# Shaping a nanobody against shikimate kinase

The target was shikimate kinase from an unclassified Acidobacteriota bacterium, and the binder was a 117-residue nanobody. All structures and binding effects described here were predicted by computation, and none is an experimental finding.

Target sequence: MEQSRIYLIGFMGAGKTTVGRRLAKKLGWKFIDLDREIERREGRRIAKIFRDEGEPYFRSLEQRCLRDIASSPRSVIALGGGTFIDPTNREVAEKSGLTVWLKVSFRTVADRVKIDGTRPKFGNEDQAEHLYQSREPYYALARLHVSTDTNSPESVANEIIGVIRKS

Starting nanobody: EVQLVESGGGLVQPGGSLRLSCAASGGITSINGMGWFRQAPGKEREFVAAIILSGGSKAYADSVKGRFTISADNSKNTAYLQMNSLKPEDTAVYYCAKIFNYPNTDWGQGTLVTVSS

Predicted structure:
């Protein structure tokens, strides 16, 4: 009852949407995907926003959208891979809910992306690995860390629920 | 250009302590933060600890939480990693890195830590 928002944080391919939907269903809470909400408000896909306006513009949309949804009661919110890097966004998330890092190894992410394709920031594998390494220290600032490499989405959701109910 | 100079590695018994240092030329305030990574023989480089210079936030890998402490001394442009209760599993080359908002991480030279009885 003390927490009414859970933020899922991690690199692309970490399972934030899959775990988030399972977790929201188990709690009887809403599920919000921040990237999809930005696209809905903007009327454009993120890739097009980047192409048309650039990353700084996207980050401003992201910050405003996050600030708006941070008052949504009883919500599981999946953040984009770069959202938690920004200190303003991190402060909003930390003050309004439980921050959860869904840990995934870079090798697992790289394998998943080769199959599925296409985030605007995922260039060649070396560039993606540098991005992963640069972001990992920021993700580690999250209050709770849960590995998704070998754990099912169900098991991950149950672990998060267990932490919430013990506090 | 920010350059990193690592020191403090060595041979230590299990249960012992070491303090690693990473001196940054060009001032720590010109970078978002500093972090430590390590690579054991035959394994991938893994995150150990980081300090985010705006606000002083610290992050640790689960395997070292409670045993390792990261700190920074801005007057000396130096980050430190205090490693206590060392285990053989901590044996690795330890690397210091600058952390930027965008993907650009510069590695230090590395310093070898060996934990062996």
């Amino acid at each position: 009852m003390e927490q009414s928002r859970i933020y899922l944080i991690g690199f692309m391919g970490a399972g934030k949407t899959t775990v988030g939907r399972r977790l929201a269903k188990k709690l009887g809470w809403k599920f919000i995907d921040l990237d999809r909400e930005i696209e809905r408000r903007e009327g454009r896909r993120i890739a097009k926003i980047f192409r048309d306006e650039g990353e700084p513009y996207f980050r401003s949309l992201e910050q405003r959208c996050l600030r708006d949804i941070a008052s949504s009661p009883r919500s599981v919110i999946a953040l984009g891979g770069g959202t938690f890097i920004d200190p303003t966004n991190r402060e909003v998330a930390e003050k309004s809910g439980l921050t959860v890092w869904l840990k995934v190894s870079f090798r697992t992410v790289a394998d998943r992306v080769k199959i599925d394709g296409t985030r605007p920031k995922f260039g060649n594998e070396d560039q993606a690995e540098h991005l992963y390494q640069s972001r990992e220290p920021y993700y580690a600032l999250a209050r709770l860390h849960v590995s998704t490499d070998t754990n099912s989405p169900e098991s991950v959701a149950n672990e998060i629920i267990g932490v919430i109910r013990k506090s | 250009e920010v350059q990193l100079v690592e020191s403090g590695g060595g041979l230590v018994q299990p249960g012992g302590s070491l303090r690693l240092s990473c001196a940054a030329s060009g001032g720590i305030t010109s970078i978002n933060g500093m972090g430590w990574f390590r690579q054991a023989p035959g394994k991938e480089r893994e995150f150990v600890a980081a300090i985010i210079l705006s606000g002083g936030s610290k992050a640790y890998a689960d395997s070292v939480k409670g045993r390792f402490t990261i700190s920074a001394d801005n007057s000396k442009n130096t980050a430190y990693l205090q490693m206590n209760s060392l285990k053989p599993e901590d044996t690795a080359v330890y690397y210091c890195a600058k952390i930027f908002n965008y993907p650009n991480t510069d590695w230090g030279q590395g310093t070898l830590v060996t934990v062996s009885s």

Residues are numbered sequentially along each chain, without an antibody numbering scheme.

The starting design sat against a mostly helical face of the kinase. The nanobody's Phe47, Ala50, Ile52, Ala59 and Ile99 covered target residues Glu136, Pro137, Tyr138, Ala140 and Leu141, while Pro103 in CDR3 rested on the target's His130 and Leu131. Framework residue Asp62 made a salt bridge to the target's Lys103 and a hydrogen bond to its His145.

Each variant was built from, and compared with, the best design so far, called the template. Substitutions always refer to the nanobody.

## 1. Ile52→Lys

Ile52→Lys, in CDR2, was predicted to weaken binding. Isoleucine had packed against the target's Tyr138, whereas the lysine variant could not be placed reliably. A positive charge may have been unwelcome near the target's Arg90. The template kept isoleucine.

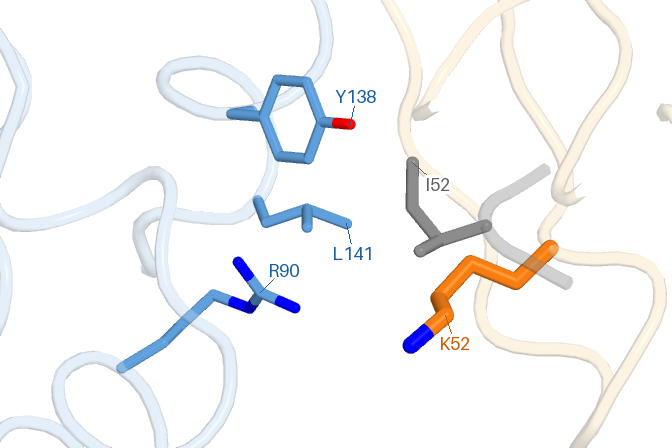
Ile52→Lys near Arg90, Tyr138 and Leu141, with the old side chain gray, the new one orange and target residues blue. Throughout, dashed lines are the polar contacts of just the one model drawn; the text goes by what most predictions agree on, which may be fewer bonds.

## 2. Ile52→Asp

With Ile52→Asp, the nanobody was expected to be a much stronger binder. Aspartate gave up the packing on the target's Tyr138 and made no lasting contact of its own, but the pose shifted. The nanobody's Phe100 now lay against Pro137, Tyr138 and Leu141 of the kinase, although Asp62, Ile99 and Pro103 each lost ground.

The gain probably came from this reseating, and a negative charge may also have suited the neighborhood of the target's Arg90. This variant became the template.

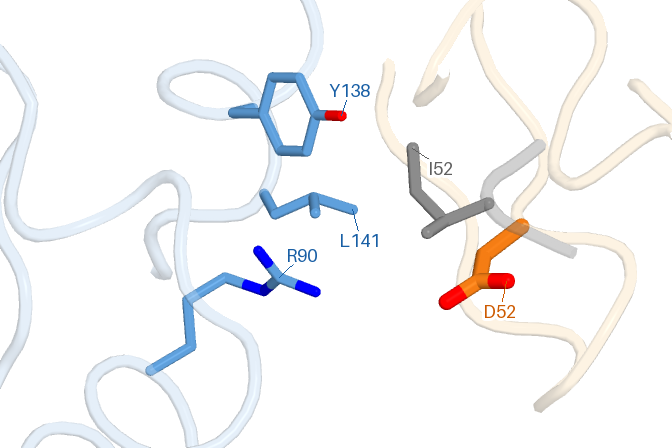
Ile52→Asp, shown with target residues Arg90, Tyr138 and Leu141.

## 3. Phe100→Trp

Phe100→Trp, in CDR3, was predicted to weaken binding sharply. Phenylalanine had packed on the target's Pro137, Tyr138 and Leu141, with its backbone hydrogen-bonded to Tyr138. Tryptophan left the complex without a dependable pose, perhaps because its larger ring system did not fit there. Phenylalanine stayed.

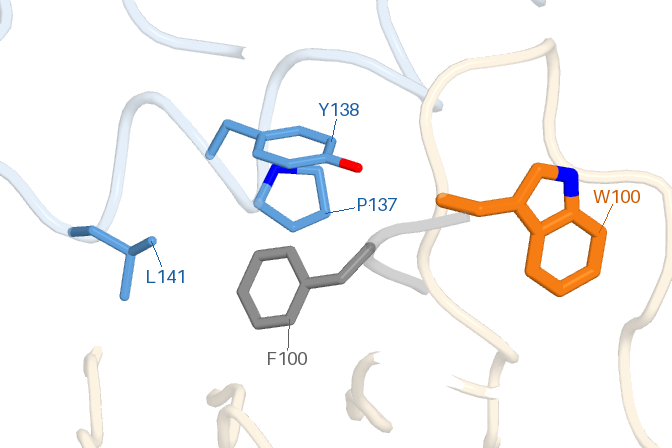
Phe100→Trp with target residues Pro137, Tyr138 and Leu141, the variant overlaid on the template's pose.

## 4. Tyr102→Met

Predicted binding fell steeply with Tyr102→Met. This CDR3 tyrosine had touched the target's Ile85, Leu131, Ser134, Arg135 and Tyr138, hydrogen-bonding to Arg135 and, through its backbone, to Tyr138. No convincing pose emerged with methionine, which has neither a flat ring nor a hydroxyl and probably could not serve this mixed polar and nonpolar site. It was not kept.

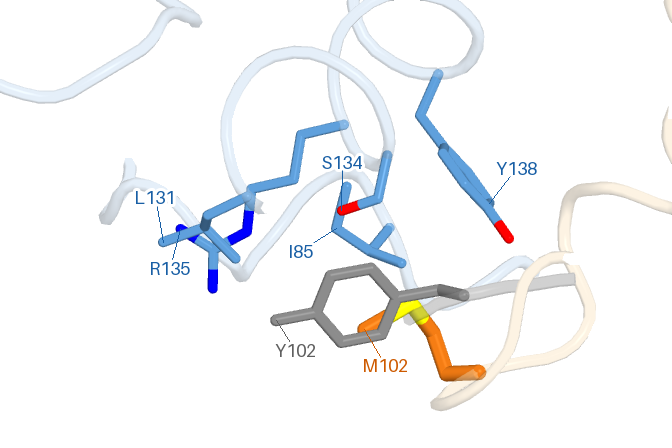
Tyr102→Met among target residues Ile85, Leu131, Ser134, Arg135 and Tyr138.

## 5. Phe100→Arg

The Phe100→Arg variant was expected to be a far weaker binder. Where phenylalanine had covered the target's Pro137, Tyr138 and Leu141, arginine gave no trustworthy arrangement. A flexible, charged side chain was presumably a poor match for that largely nonpolar patch, and the template was unchanged.

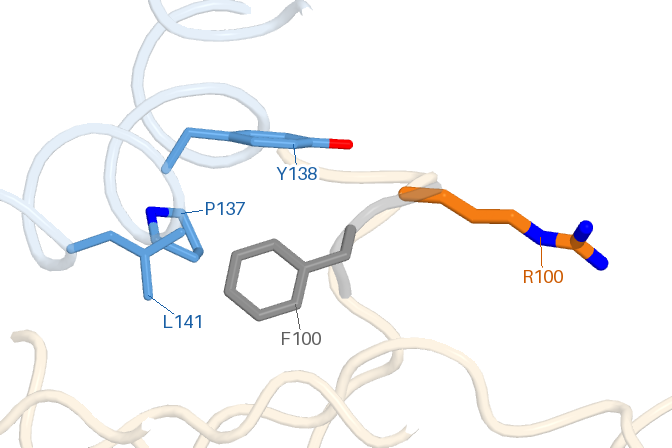
Phe100→Arg, superimposed on the template's pose, beside target residues Pro137, Tyr138 and Leu141.

## 6. Thr105→Ile

Thr105→Ile, in CDR3, was predicted to strengthen binding. Threonine had only grazed the target's Gln133 and Ser134, and isoleucine just brushed His130 and Gln133. Such light contacts do not explain the gain, though replacing a hydroxyl with hydrocarbon may have made the side chain easier to shield from water. Isoleucine was carried forward.

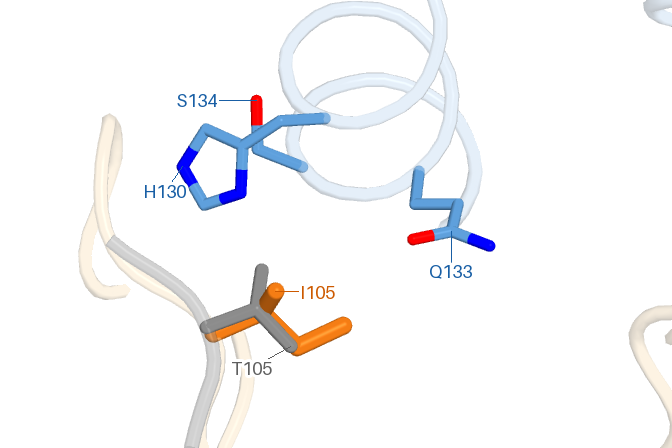
Thr105→Ile next to target residues His130, Gln133 and Ser134.

## 7. Ile99→Thr/Tyr102→Pro

Together, the CDR3 substitutions Ile99→Thr/Tyr102→Pro were predicted to weaken binding greatly. Position 99 traded packing on the target's Pro137 for packing and a backbone hydrogen bond on Tyr138. Proline at 102 still touched much of the tyrosine's site, but lost the target's Leu131 and the hydrogen bonds to Arg135 and Tyr138.

The nanobody's Phe100 also came away from Pro137 and Tyr138, and new salt bridges from its Glu44 and Asp62 did not compensate. Proline restricts the backbone and lacks an amide hydrogen, so it may have distorted the loop, but the two substitutions could not be judged separately. Neither was kept.

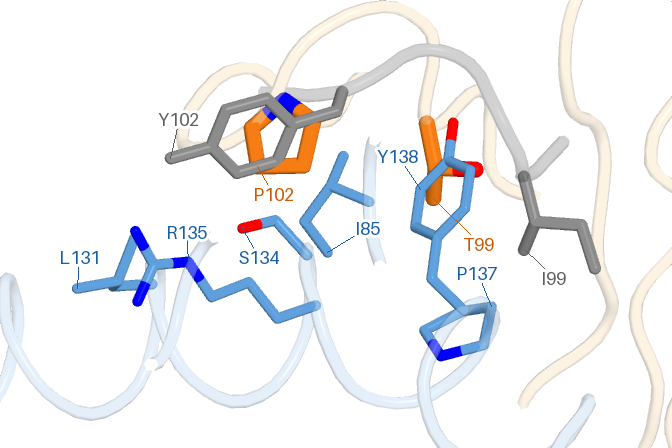
Ile99→Thr/Tyr102→Pro with target residues Ile85, Leu131, Ser134, Arg135, Pro137 and Tyr138.

## 8. Phe100→Met

Phe100→Met made for a much weaker predicted binder. Methionine still touched the target's Tyr138, but lost the backbone hydrogen bond to it and the packing on Pro137 and Leu141. The nanobody's Trp107 also left the target's Gln133. Alongside the tryptophan and arginine variants, this suggested that the site needed phenylalanine's size and shape as well as its hydrophobicity. The template retained it.

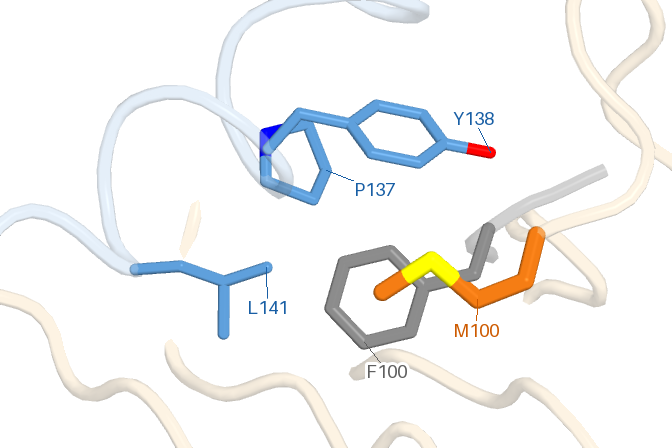
Phe100→Met against target residues Pro137, Tyr138 and Leu141.

## 9. Ser57→Arg/Pro103→Asp

Ser57→Arg/Pro103→Asp was expected to give a stronger binder. In CDR2, serine had hardly reached the target's Leu141. Arginine packed against that residue, hydrogen-bonded to its backbone and formed a salt bridge with Glu94. In CDR3, aspartate preserved proline's backbone hydrogen bond to the target's His130, while adding packing on Leu131 and a salt bridge with Arg135.

The nanobody's framework gained too: Phe37 met the target's Gln133, and Glu44 and Asp62 paired with its Arg107 and Lys103, respectively. On the other side of the ledger, the new arginine lay near the target's Arg90 and the new aspartate near its Glu55, both like charges, and the nanobody's Tyr102 lost touch with Leu131 and Arg135. The added charge pairs plausibly outweighed these costs, though neither substitution could be credited alone. Both entered the template.

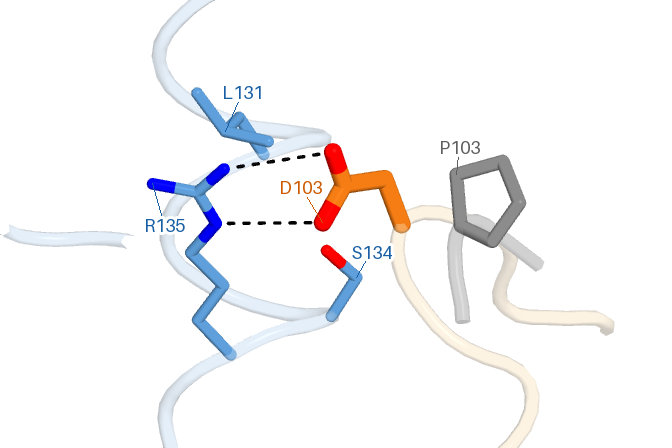
Pro103→Asp with target residues Leu131, Ser134 and Arg135.

## 10. Ile105→Gln

A large loss of binding was predicted for Ile105→Gln. In the current template, isoleucine packed against the target's Gln133 and Ser134, but the glutamine variant had no well-defined pose. Since isoleucine had also outperformed threonine, this position seemed to prefer a nonpolar side chain despite its polar neighbors. Isoleucine remained.

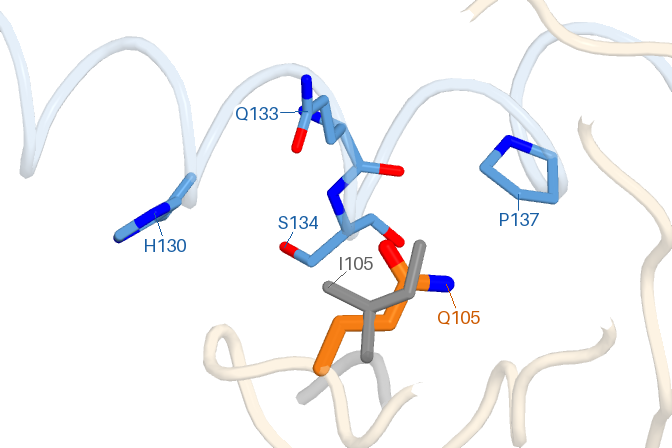
Ile105→Gln near target residues His130, Gln133, Ser134 and Pro137.

## 11. Thr29→Ser

Thr29→Ser, in CDR1, left predicted binding essentially unchanged. Neither residue made a persistent contact with the kinase, so removing a methyl group probably mattered little. Elsewhere, the salt bridge between the nanobody's Glu44 and the target's Arg107 disappeared without evident cost. The template kept threonine.

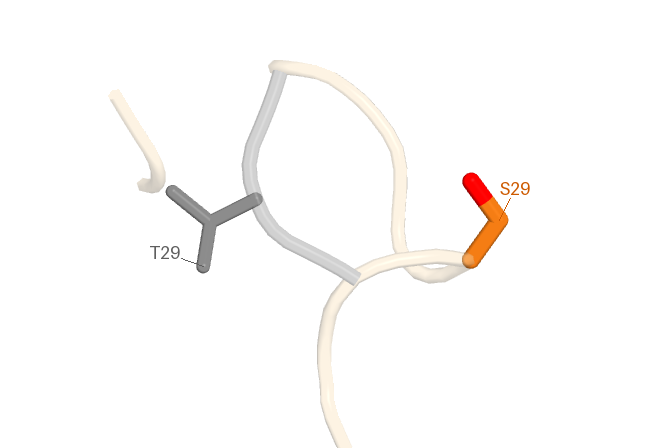
Thr29→Ser, with the template overlaid on the variant's pose and no target residue close enough to draw.

## 12. Asn101→Asp

The Asn101→Asp variant was expected to bind about as well as the template. Both residues hydrogen-bonded to the target's Tyr138 through the CDR3 backbone, which may be why exchanging a side-chain amide for a similarly sized carboxylate had so little effect. The nanobody's Asp103 added a backbone hydrogen bond to the target's Ser134, with no clear benefit. Asparagine was retained.

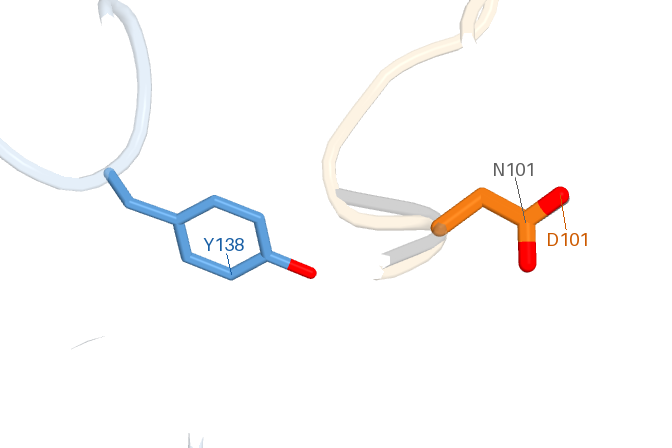
Asn101→Asp beside the target's Tyr138.

## 13. Ile99→Leu

Ile99→Leu was predicted to weaken binding. Leucine kept isoleucine's contact with the target's Pro137 and also reached Tyr138, but the neighboring Phe100 lost its own packing on Pro137. The nanobody gained a salt bridge from Asp52 to the target's Arg90 and lost the one from Glu44 to Arg107. Moving the side-chain branch outward may have disturbed how Phe100 sat, so the extra contact was no net gain. The substitution was dropped.

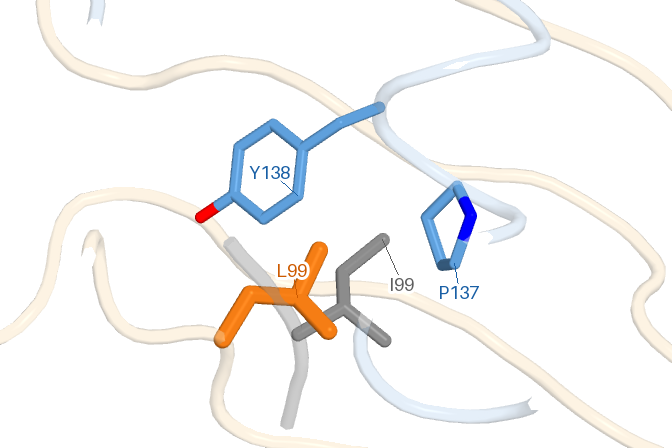
Ile99→Leu against target residues Pro137 and Tyr138.

## 14. Ala59→Ile/Tyr102→Leu

The Ala59→Ile/Tyr102→Leu variant was expected to be a far weaker binder. Alanine in CDR2 had nestled against the target's Ala140 and Leu141, while tyrosine had packed on Ile85 and made a backbone hydrogen bond to Tyr138. The variant could not be positioned with confidence. Crowding at 59, loss of the ring at 102, or both could have been responsible, and neither substitution was adopted.

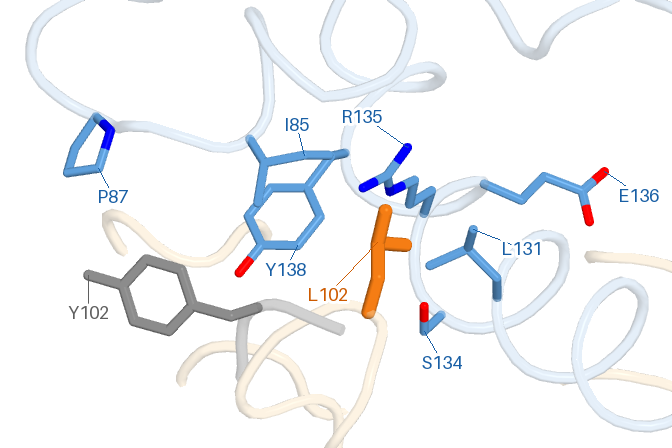
Tyr102→Leu, laid onto the template's pose, with target residues including Ile85, Leu131, Arg135 and Tyr138.

## 15. Ala50→Asp

Ala50→Asp, in CDR2, was predicted to weaken binding severely. Alanine had made only glancing contact with the target's Pro137. Aspartate packed on Pro87 and formed a salt bridge with Arg90, but with the nanobody in a different pose. The original arrangement may have been unable to accommodate a charge so close to Pro137. Alanine stayed.

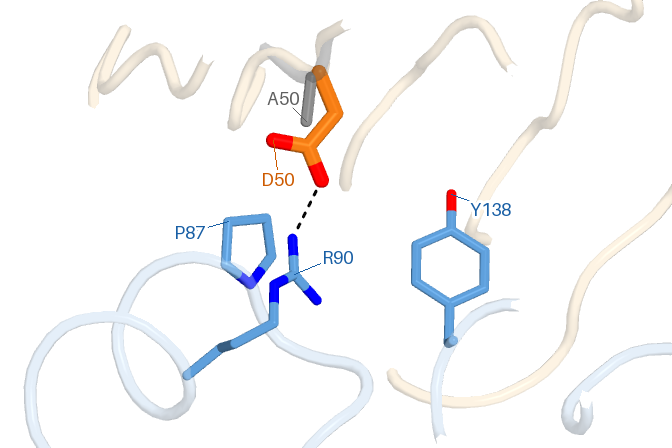
Ala50→Asp with target residues Pro87, Arg90 and Tyr138, the template overlaid on the variant's pose.

## The final design and what the target wants

The best design was variant 9, carrying Ile52→Asp/Ser57→Arg/Pro103→Asp/Thr105→Ile. It was expected to be a much stronger binder than the starting nanobody, and its interface was modelled with confidence.

Final nanobody: EVQLVESGGGLVQPGGSLRLSCAASGGITSINGMGWFRQAPGKEREFVAAIDLSGGRKAYADSVKGRFTISADNSKNTAYLQMNSLKPEDTAVYYCAKIFNYDNIDWGQGTLVTVSS

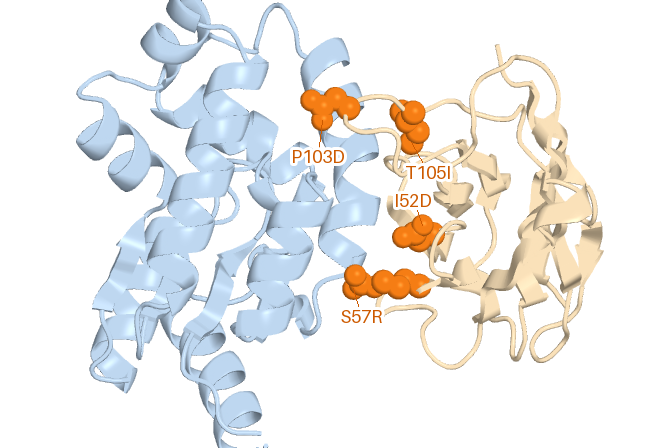
The final complex, with the target pale blue, the nanobody pale orange and side chains that differ from the start as orange spheres.

The predictions favored an interface centered on the target's Pro137, Tyr138 and Leu141. On the nanobody, that meant isoleucine at 99, phenylalanine at 100 and tyrosine at 102, with the backbone of residues 100 to 102 hydrogen-bonded to Tyr138. Phe37, Phe47, Ala59 and Trp107 extended the packing, and nonpolar isoleucine was preferred at 105.

Around this core, the predictions favored aspartate at 52, along with arginine at 57 and aspartate at 103, which were tested only together and paired with the target's Glu94 and Arg135. Framework residues Glu44 and Asp62 supplied further salt bridges. Positions 29 and 101 tolerated conservative changes.

The choices to avoid, by these predictions, were replacing either CDR3 aromatic at 100 or 102, leucine at 99, glutamine at 105, lysine at 52 and aspartate at 50. A new salt bridge was no guarantee of stronger predicted binding when the central packing or the pose was disturbed.